Engineer: How can a binder cover a greasy helical patch and also satisfy the polar backbone in neighbouring loops and strands? That is the problem this site on Epsilonproteobacteria riboflavin synthase poses for a 76-residue minibinder.

The target is: MFNGLIREIGKIKSNSHNKLRIISKLTPQIGDSIAVNGACLTVTKIFPDGFEVELSPETQKKVAIENYQSGKKVHLEEALRFGDKIDGHLIQGHIDAIGEILEIKKNRNSYDIVIKTDPKIMKYIAEKGSIAIDGVSLTVNDVFSDRFRLTIIPHTFENTLFKEYKIHQKVNIETDLFARYIYNMLKKDKNSFDEILAWW

The starting binder is: SDRRKRRARRLLAREIRKQFGALRRLVGRYDNPEYQRIARELRRKYDRIDEYDIPEGLRLYFEINAAYIEIRNANQ

Modelled complex:
Amino acid sequence: MFNGLIREIGKIKSNSHNKLRIISKLTPQIGDSIAVNGACLTVTKIFPDGFEVELSPETQKKVAIENYQSGKKVHLEEALRFGDKIDGHLIQGHIDAIGEILEIKKNRNSYDIVIKTDPKIMKYIAEKGSIAIDGVSLTVNDVFSDRFRLTIIPHTFENTLFKEYKIHQKVNIETDLFARYIYNMLKKDKNSFDEILAWW
Amino acid sequence: SDRRKRRARRLLAREIRKQFGALRRLVGRYDNPEYQRIARELRRKYDRIDEYDIPEGLRLYFEINAAYIEIRNANQ
């Protein structure tokens, strides 16, 4: 479980044979969970300049895999320890969809980013809702049929990889865990499911 | 079913109470009138929590979390 607060920006040294070698100042232990661009991965080896994680074939199908190639920078967050308080937006590190950045606009006091994604997950995305983009917890401003708009404050933009993102770049998306939980409880009730969809 | 709707409403209300508590603790860390105004506005909606259906409750849940995330991120 993660807070969606980036601890460090690491760099991919290599990606081969279902292993991802990361250059980082973090000092995890073997068996620890680390979110890499929001995907929860398990540490398998430690090195003086970083660590290695397992990147299973199943995970590779779910993430924007081009961002995990040698030389790429990645967001890193260590998992919450047992007994840590979990306040606000809870992140599992399970990627629900891949998004594509369509627009990046600098405003006087913010940045607007429009992301297109799979229409099937739009039901979990709401105005004022929480969302994780490459492991960064953010709020949603506007929602459309297959895209949504974020407003990002300068502090978050400057201290994450968002400042380096380009139009058409792919990003990992995790929708709100609790919203999905409520949907799953109600999805066998078509009236309740339709009510929720109508609200969004 | 109606049983599932009632359970979902109870869980949602419980989560809203938890998240509003977290927001109040976060706002209390700062002497910031704008954060206090946001918390008061959300408190007025929160005081009506027992009147909300599931869509209305989800909206309040998201508004509280949005305030939390924005305040937390601004103070990192």

Analyst: The binder's first and third helices meet the target's hydrophobic F178, M185, L186 and W199, and reach its loop at D87 and G88. Every structure and binding effect here is a computed estimate, presumably reasonable but unmeasured.

Engineer: Are the binder edits E63D and R72Q together beneficial, detrimental or neutral?

Analyst: Strongly detrimental, by prediction. Binder E63 only grazes target K128, while R72 hydrogen-bonds to the backbone of target N3 and rests against L5. With both shortened, no reliable bound arrangement emerges, and neither edit can be singled out.

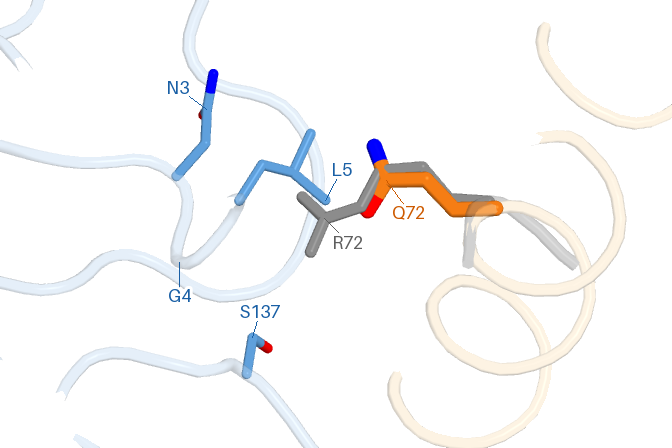
R72Q is overlaid on the earlier pose, with the old side chain gray, the new one orange, and target N3, G4, L5 and S137 blue. Here and below, any dashes link polar atoms that lie close in one sampled model; some don't hold up in repeat predictions, and the text doesn't count them.

Engineer: Is Y68M likely to reinforce the interaction?

Analyst: No, it is predicted to undermine it badly. The tyrosine lies against target D87 and G88, whereas methionine keeps only G88. Binder Q19 and A22 also lose hold of that loop, so the ring may support its neighbours in this setting.

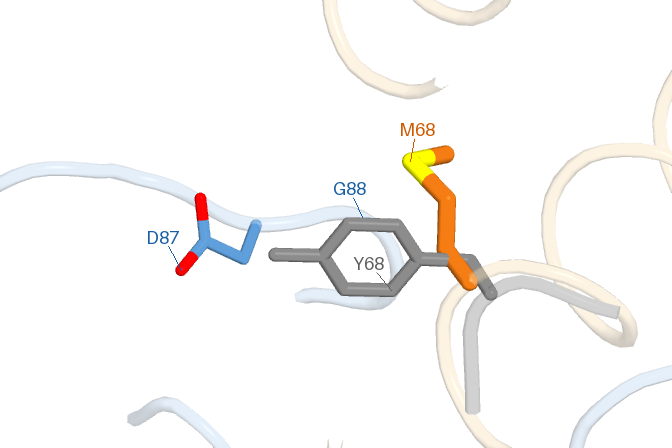
Y68M is shown beside target D87 and G88.

Engineer: Which way does binding move with L58F?

Analyst: Sharply downward in the prediction. Binder L58 just brushes target W200, and with phenylalanine the binder has no dependable placement. The rigid ring may be too bulky here.

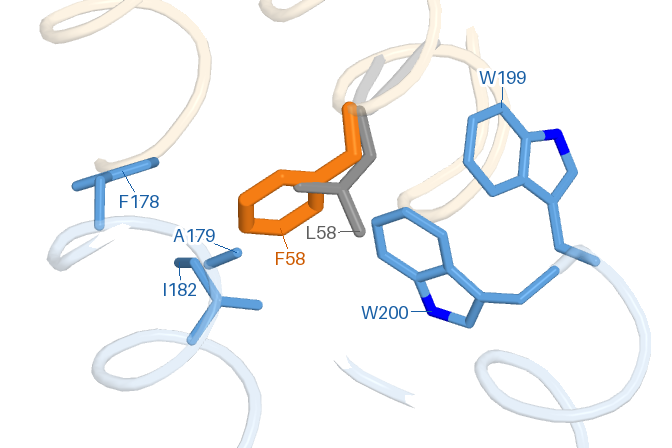
L58F is overlaid on the earlier pose among target F178, A179, I182, W199 and W200.

Engineer: True or false: E70V with R72K boosts affinity.

Analyst: False; predicted affinity falls steeply, so the start remains the best design so far. Valine cannot make binder E70's hydrogen bond to target T139, and lysine may not reproduce arginine's bond to the target's N3 backbone. The new complex is too uncertain to tell which matters.

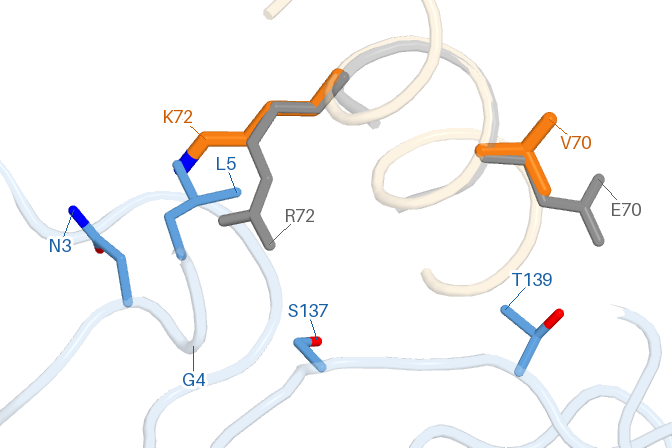
E70V and R72K are overlaid on the earlier pose near target N3, L5, S137 and T139.

Engineer: Would L12I be preferred over the starting design?

Analyst: Yes, it is predicted to bind better, and it becomes the best design so far. Leucine touches target F178, while isoleucine touches both F178 and I182. Branching nearer the backbone seems to fit this hydrophobic helix face without adding volume. Binder R4 also gains a hydrogen bond to the backbone of target K188.

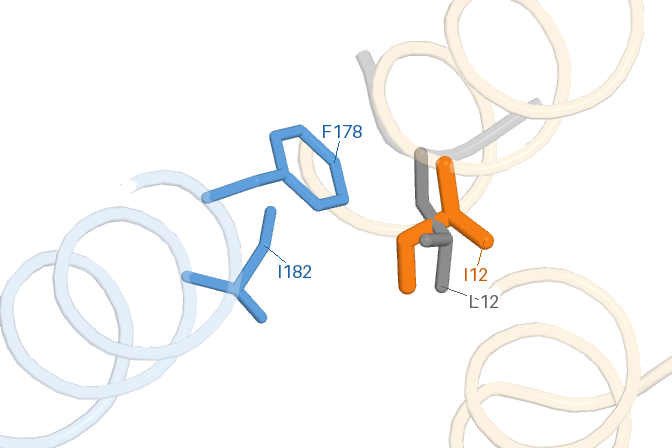
L12I is shown against target F178 and I182.

Engineer: On that background, what label fits R4L with K5H?

Analyst: Highly detrimental, as modelled. Binder R4 bonds to target K188, and binder K5 forms a salt bridge with target E195. No trustworthy complex appears after the edits. Leucine has no polar side-chain group and histidine is mostly uncharged, so losing these long cations plausibly loosens the helix tip.

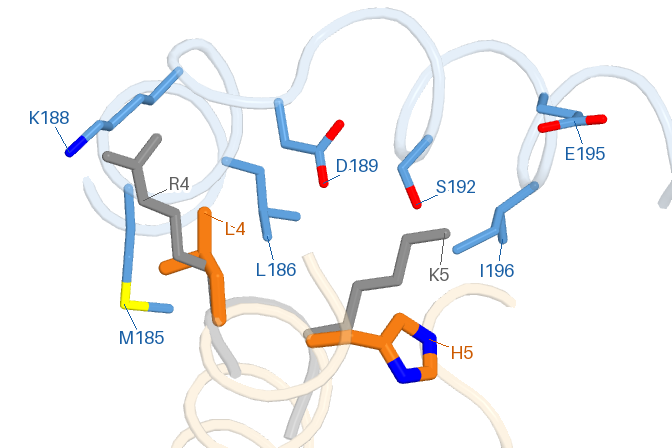
R4L and K5H appear near target K188, D189, S192 and E195.

Engineer: Should E15I with R72A strengthen the interaction?

Analyst: No, the pair is expected to weaken it. Isoleucine keeps the contact with target F178, but alanine loses the bond to target N3 and hardly reaches L5. Binder Q76 gains a bond to the target's I6 backbone, while binder R4, L11 and I69 lose contacts. Truncating position 72 may be the cost, though it is not isolated.

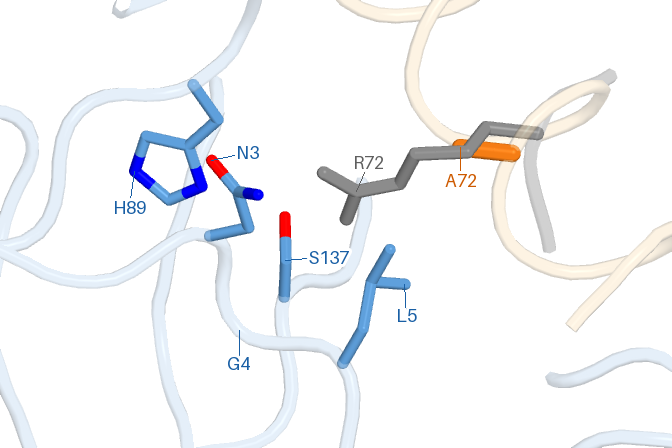
R72A is shown with target N3, L5, H89 and S137.

Engineer: In which direction do A8M and I12F take binding?

Analyst: Far downward, by prediction. Binder A8 sits against target L186, and binder I12 against target F178 and I182. Enlarging both leaves no credible placement, perhaps because the helices can no longer approach closely.

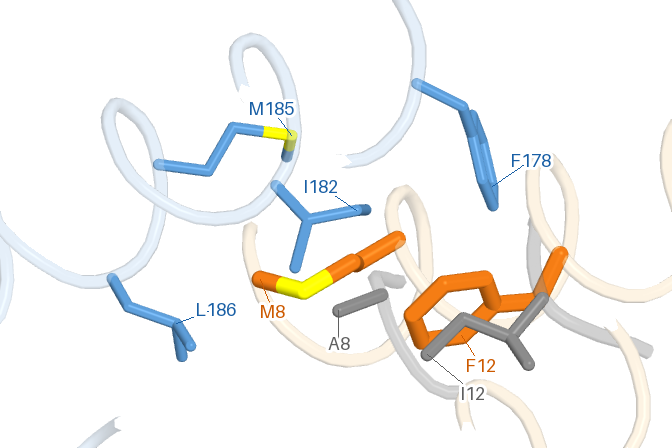
I12F and A8M appear beside target F178, I182, M185 and L186.

Engineer: Is it true that A22R raises affinity?

Analyst: False; computed affinity stays about level, and the edit is not kept. Alanine touches target D87, whereas arginine hydrogen-bonds to the backbone of target I86 and G88. Among other shifts, binder Q19 loses its own bond to G88, so one grip may simply replace another.

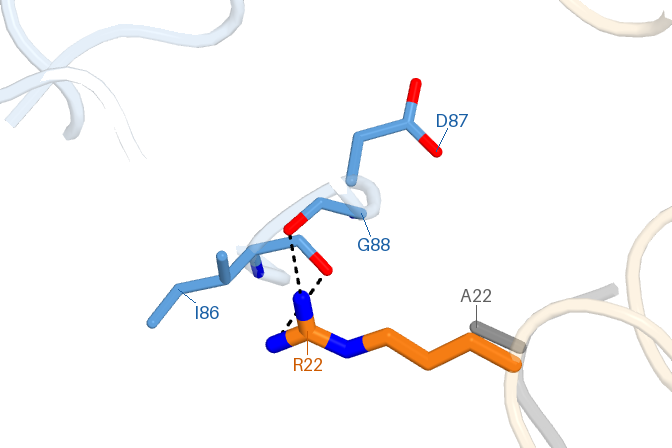
A22R is shown at target I86, D87 and G88.

Engineer: Would A8V with E15D be preferred over the best design so far?

Analyst: No, the L12I design is predicted to bind far better. Valine keeps target L186 and adds I196, while aspartate trades packing on target F178 for a hydrogen bond to Y181. The binder also sits differently, so these contacts may reflect displacement more than improved fit.

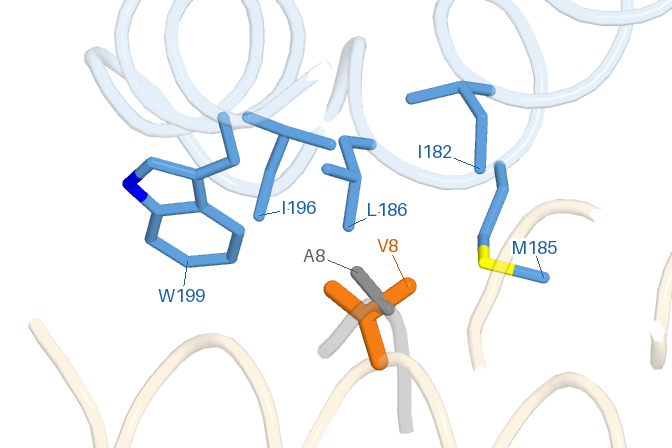
A8V appears among target I182, M185, L186, I196 and W199.

Engineer: How would you label Y68M with R72Q?

Analyst: Beneficial in the prediction, and both join L12I in the best design so far. Methionine again keeps target G88 and gives up D87. Glutamine stays against target L5 but moves its hydrogen bond from the N3 backbone to that of D87. Binder Q19 and A22 lose loop contacts, while binder R29 gains a salt bridge to target D87 and binder Q76 bonds to target I6.

Each edit appears in an earlier, much poorer design. Here the new bonds to D87 may make up for the missing tyrosine, although L12I is now present too.

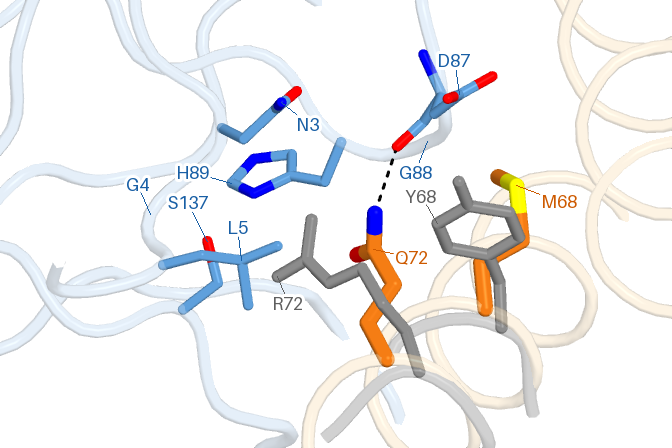
R72Q and Y68M are shown with target N3, L5, D87, G88 and H89.

Engineer: Is adding A22R and L58F likely to reinforce binding?

Analyst: No, modelled binding is undermined. Arginine settles against target I86, which alanine only skims. Binder L58 now rests on target W200, and phenylalanine adds target F178, A179, I182 and W199. Yet binder F62 loses target A179, and binder A66 loses target T139, suggesting that the ring crowds its neighbours.

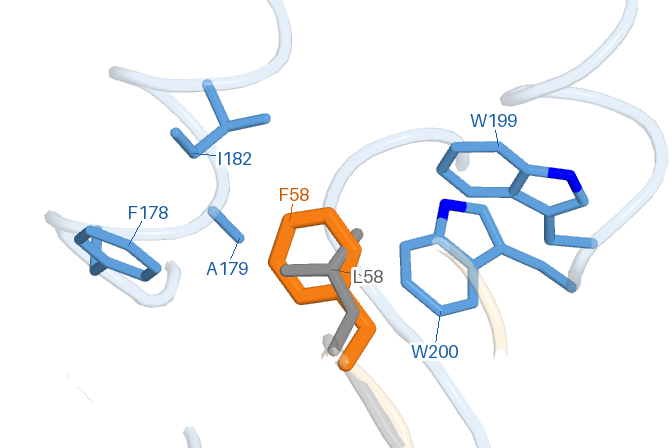
L58F is shown among target F178, A179, I182, W199 and W200.

Engineer: What is the direction for R7E with L58F?

Analyst: Downward, as computed. Glutamate keeps target M185 but loses arginine's hydrogen bond to target Y181. Phenylalanine exchanges target W200 for F178 and I182, and binder F62 again leaves target A179. Crowding would fit every L58F design, though the charge reversal may contribute here.

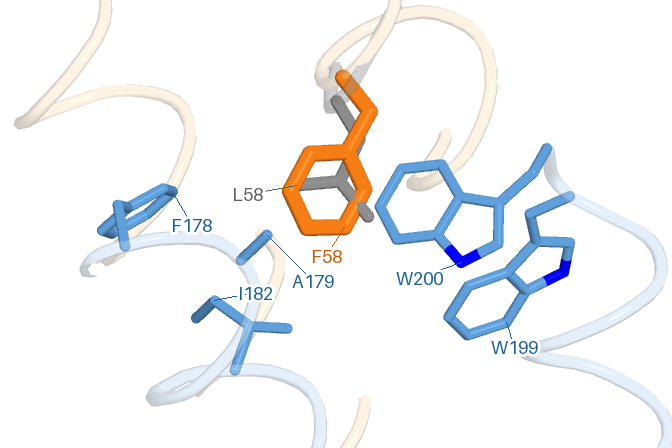
L58F appears near target F178, I182 and W200.

Engineer: True or false: E15F with Q19S increases affinity.

Analyst: False; expected affinity drops greatly. Phenylalanine touches target F178 as glutamate does, and serine loses glutamine's faint contact with target G88. Binder I69 leaves target S137, and binder R4 lies near the like charge of target K188. These small shifts do not readily explain so large a drop.

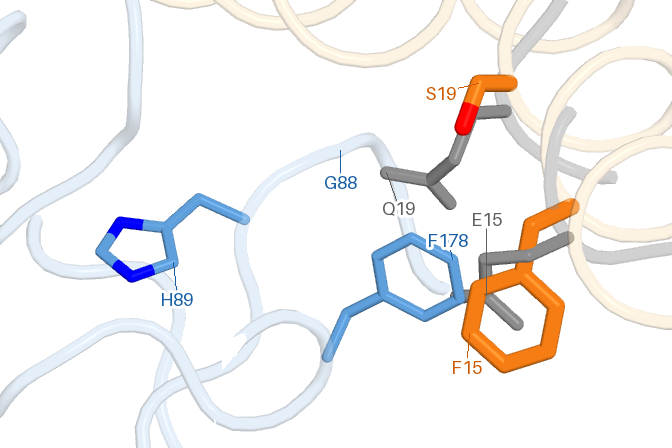
E15F and Q19S are shown with target G88, H89 and F178.

Engineer: Would I12L with F62M be the preferred design?

Analyst: No, the best design so far has much stronger predicted binding. Leucine loses target I182 and scarcely meets F178. Binder F62 nestles among target A126, G129, A179 and W200, whereas methionine reaches G129 and D176. Both edits plausibly thin the hydrophobic packing, despite a new bond from binder N65 to target D176.

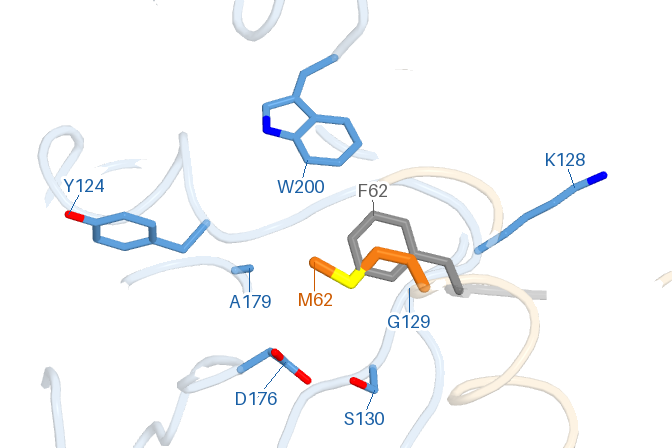
F62M appears among target K128, G129, D176, A179 and W200.

Engineer: Which design is best overall?

Analyst: The one carrying L12I, Y68M and R72Q. It is predicted to bind far better than the start, with a confidently modelled interface.

Its sequence is: SDRRKRRARRLIAREIRKQFGALRRLVGRYDNPEYQRIARELRRKYDRIDEYDIPEGLRLYFEINAAMIEIQNANQ

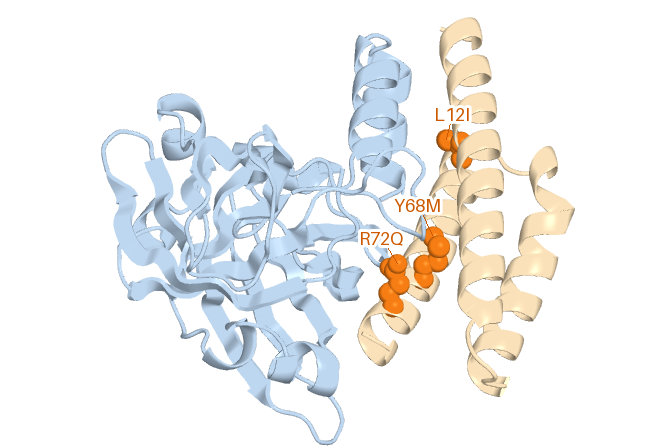
The final complex shows the target in pale blue and the binder in pale orange, with the L12I, Y68M and R72Q side chains as orange spheres.

Engineer: What does this target want from a binder?

Analyst: The predictions favor a closely fitted hydrophobic centre: small A8 against target L186, branched I12 against target F178 and I182, L58 against target W200, and aromatic F62 by target A179. At the target's D87 and G88 loop, they favor flexible M68 paired with hydrogen-bonding Q72, alongside binder R29's salt bridge. At the helix tip, they favor keeping the binder's positive R4 and K5.

They disfavor phenylalanine at binder position 58, enlarging 8 and 12 together, and Y68M on its own. Many of these preferences rest on paired edits, so individual roles remain inferences. Extra contacts seem to offer little when they displace a neighbour's.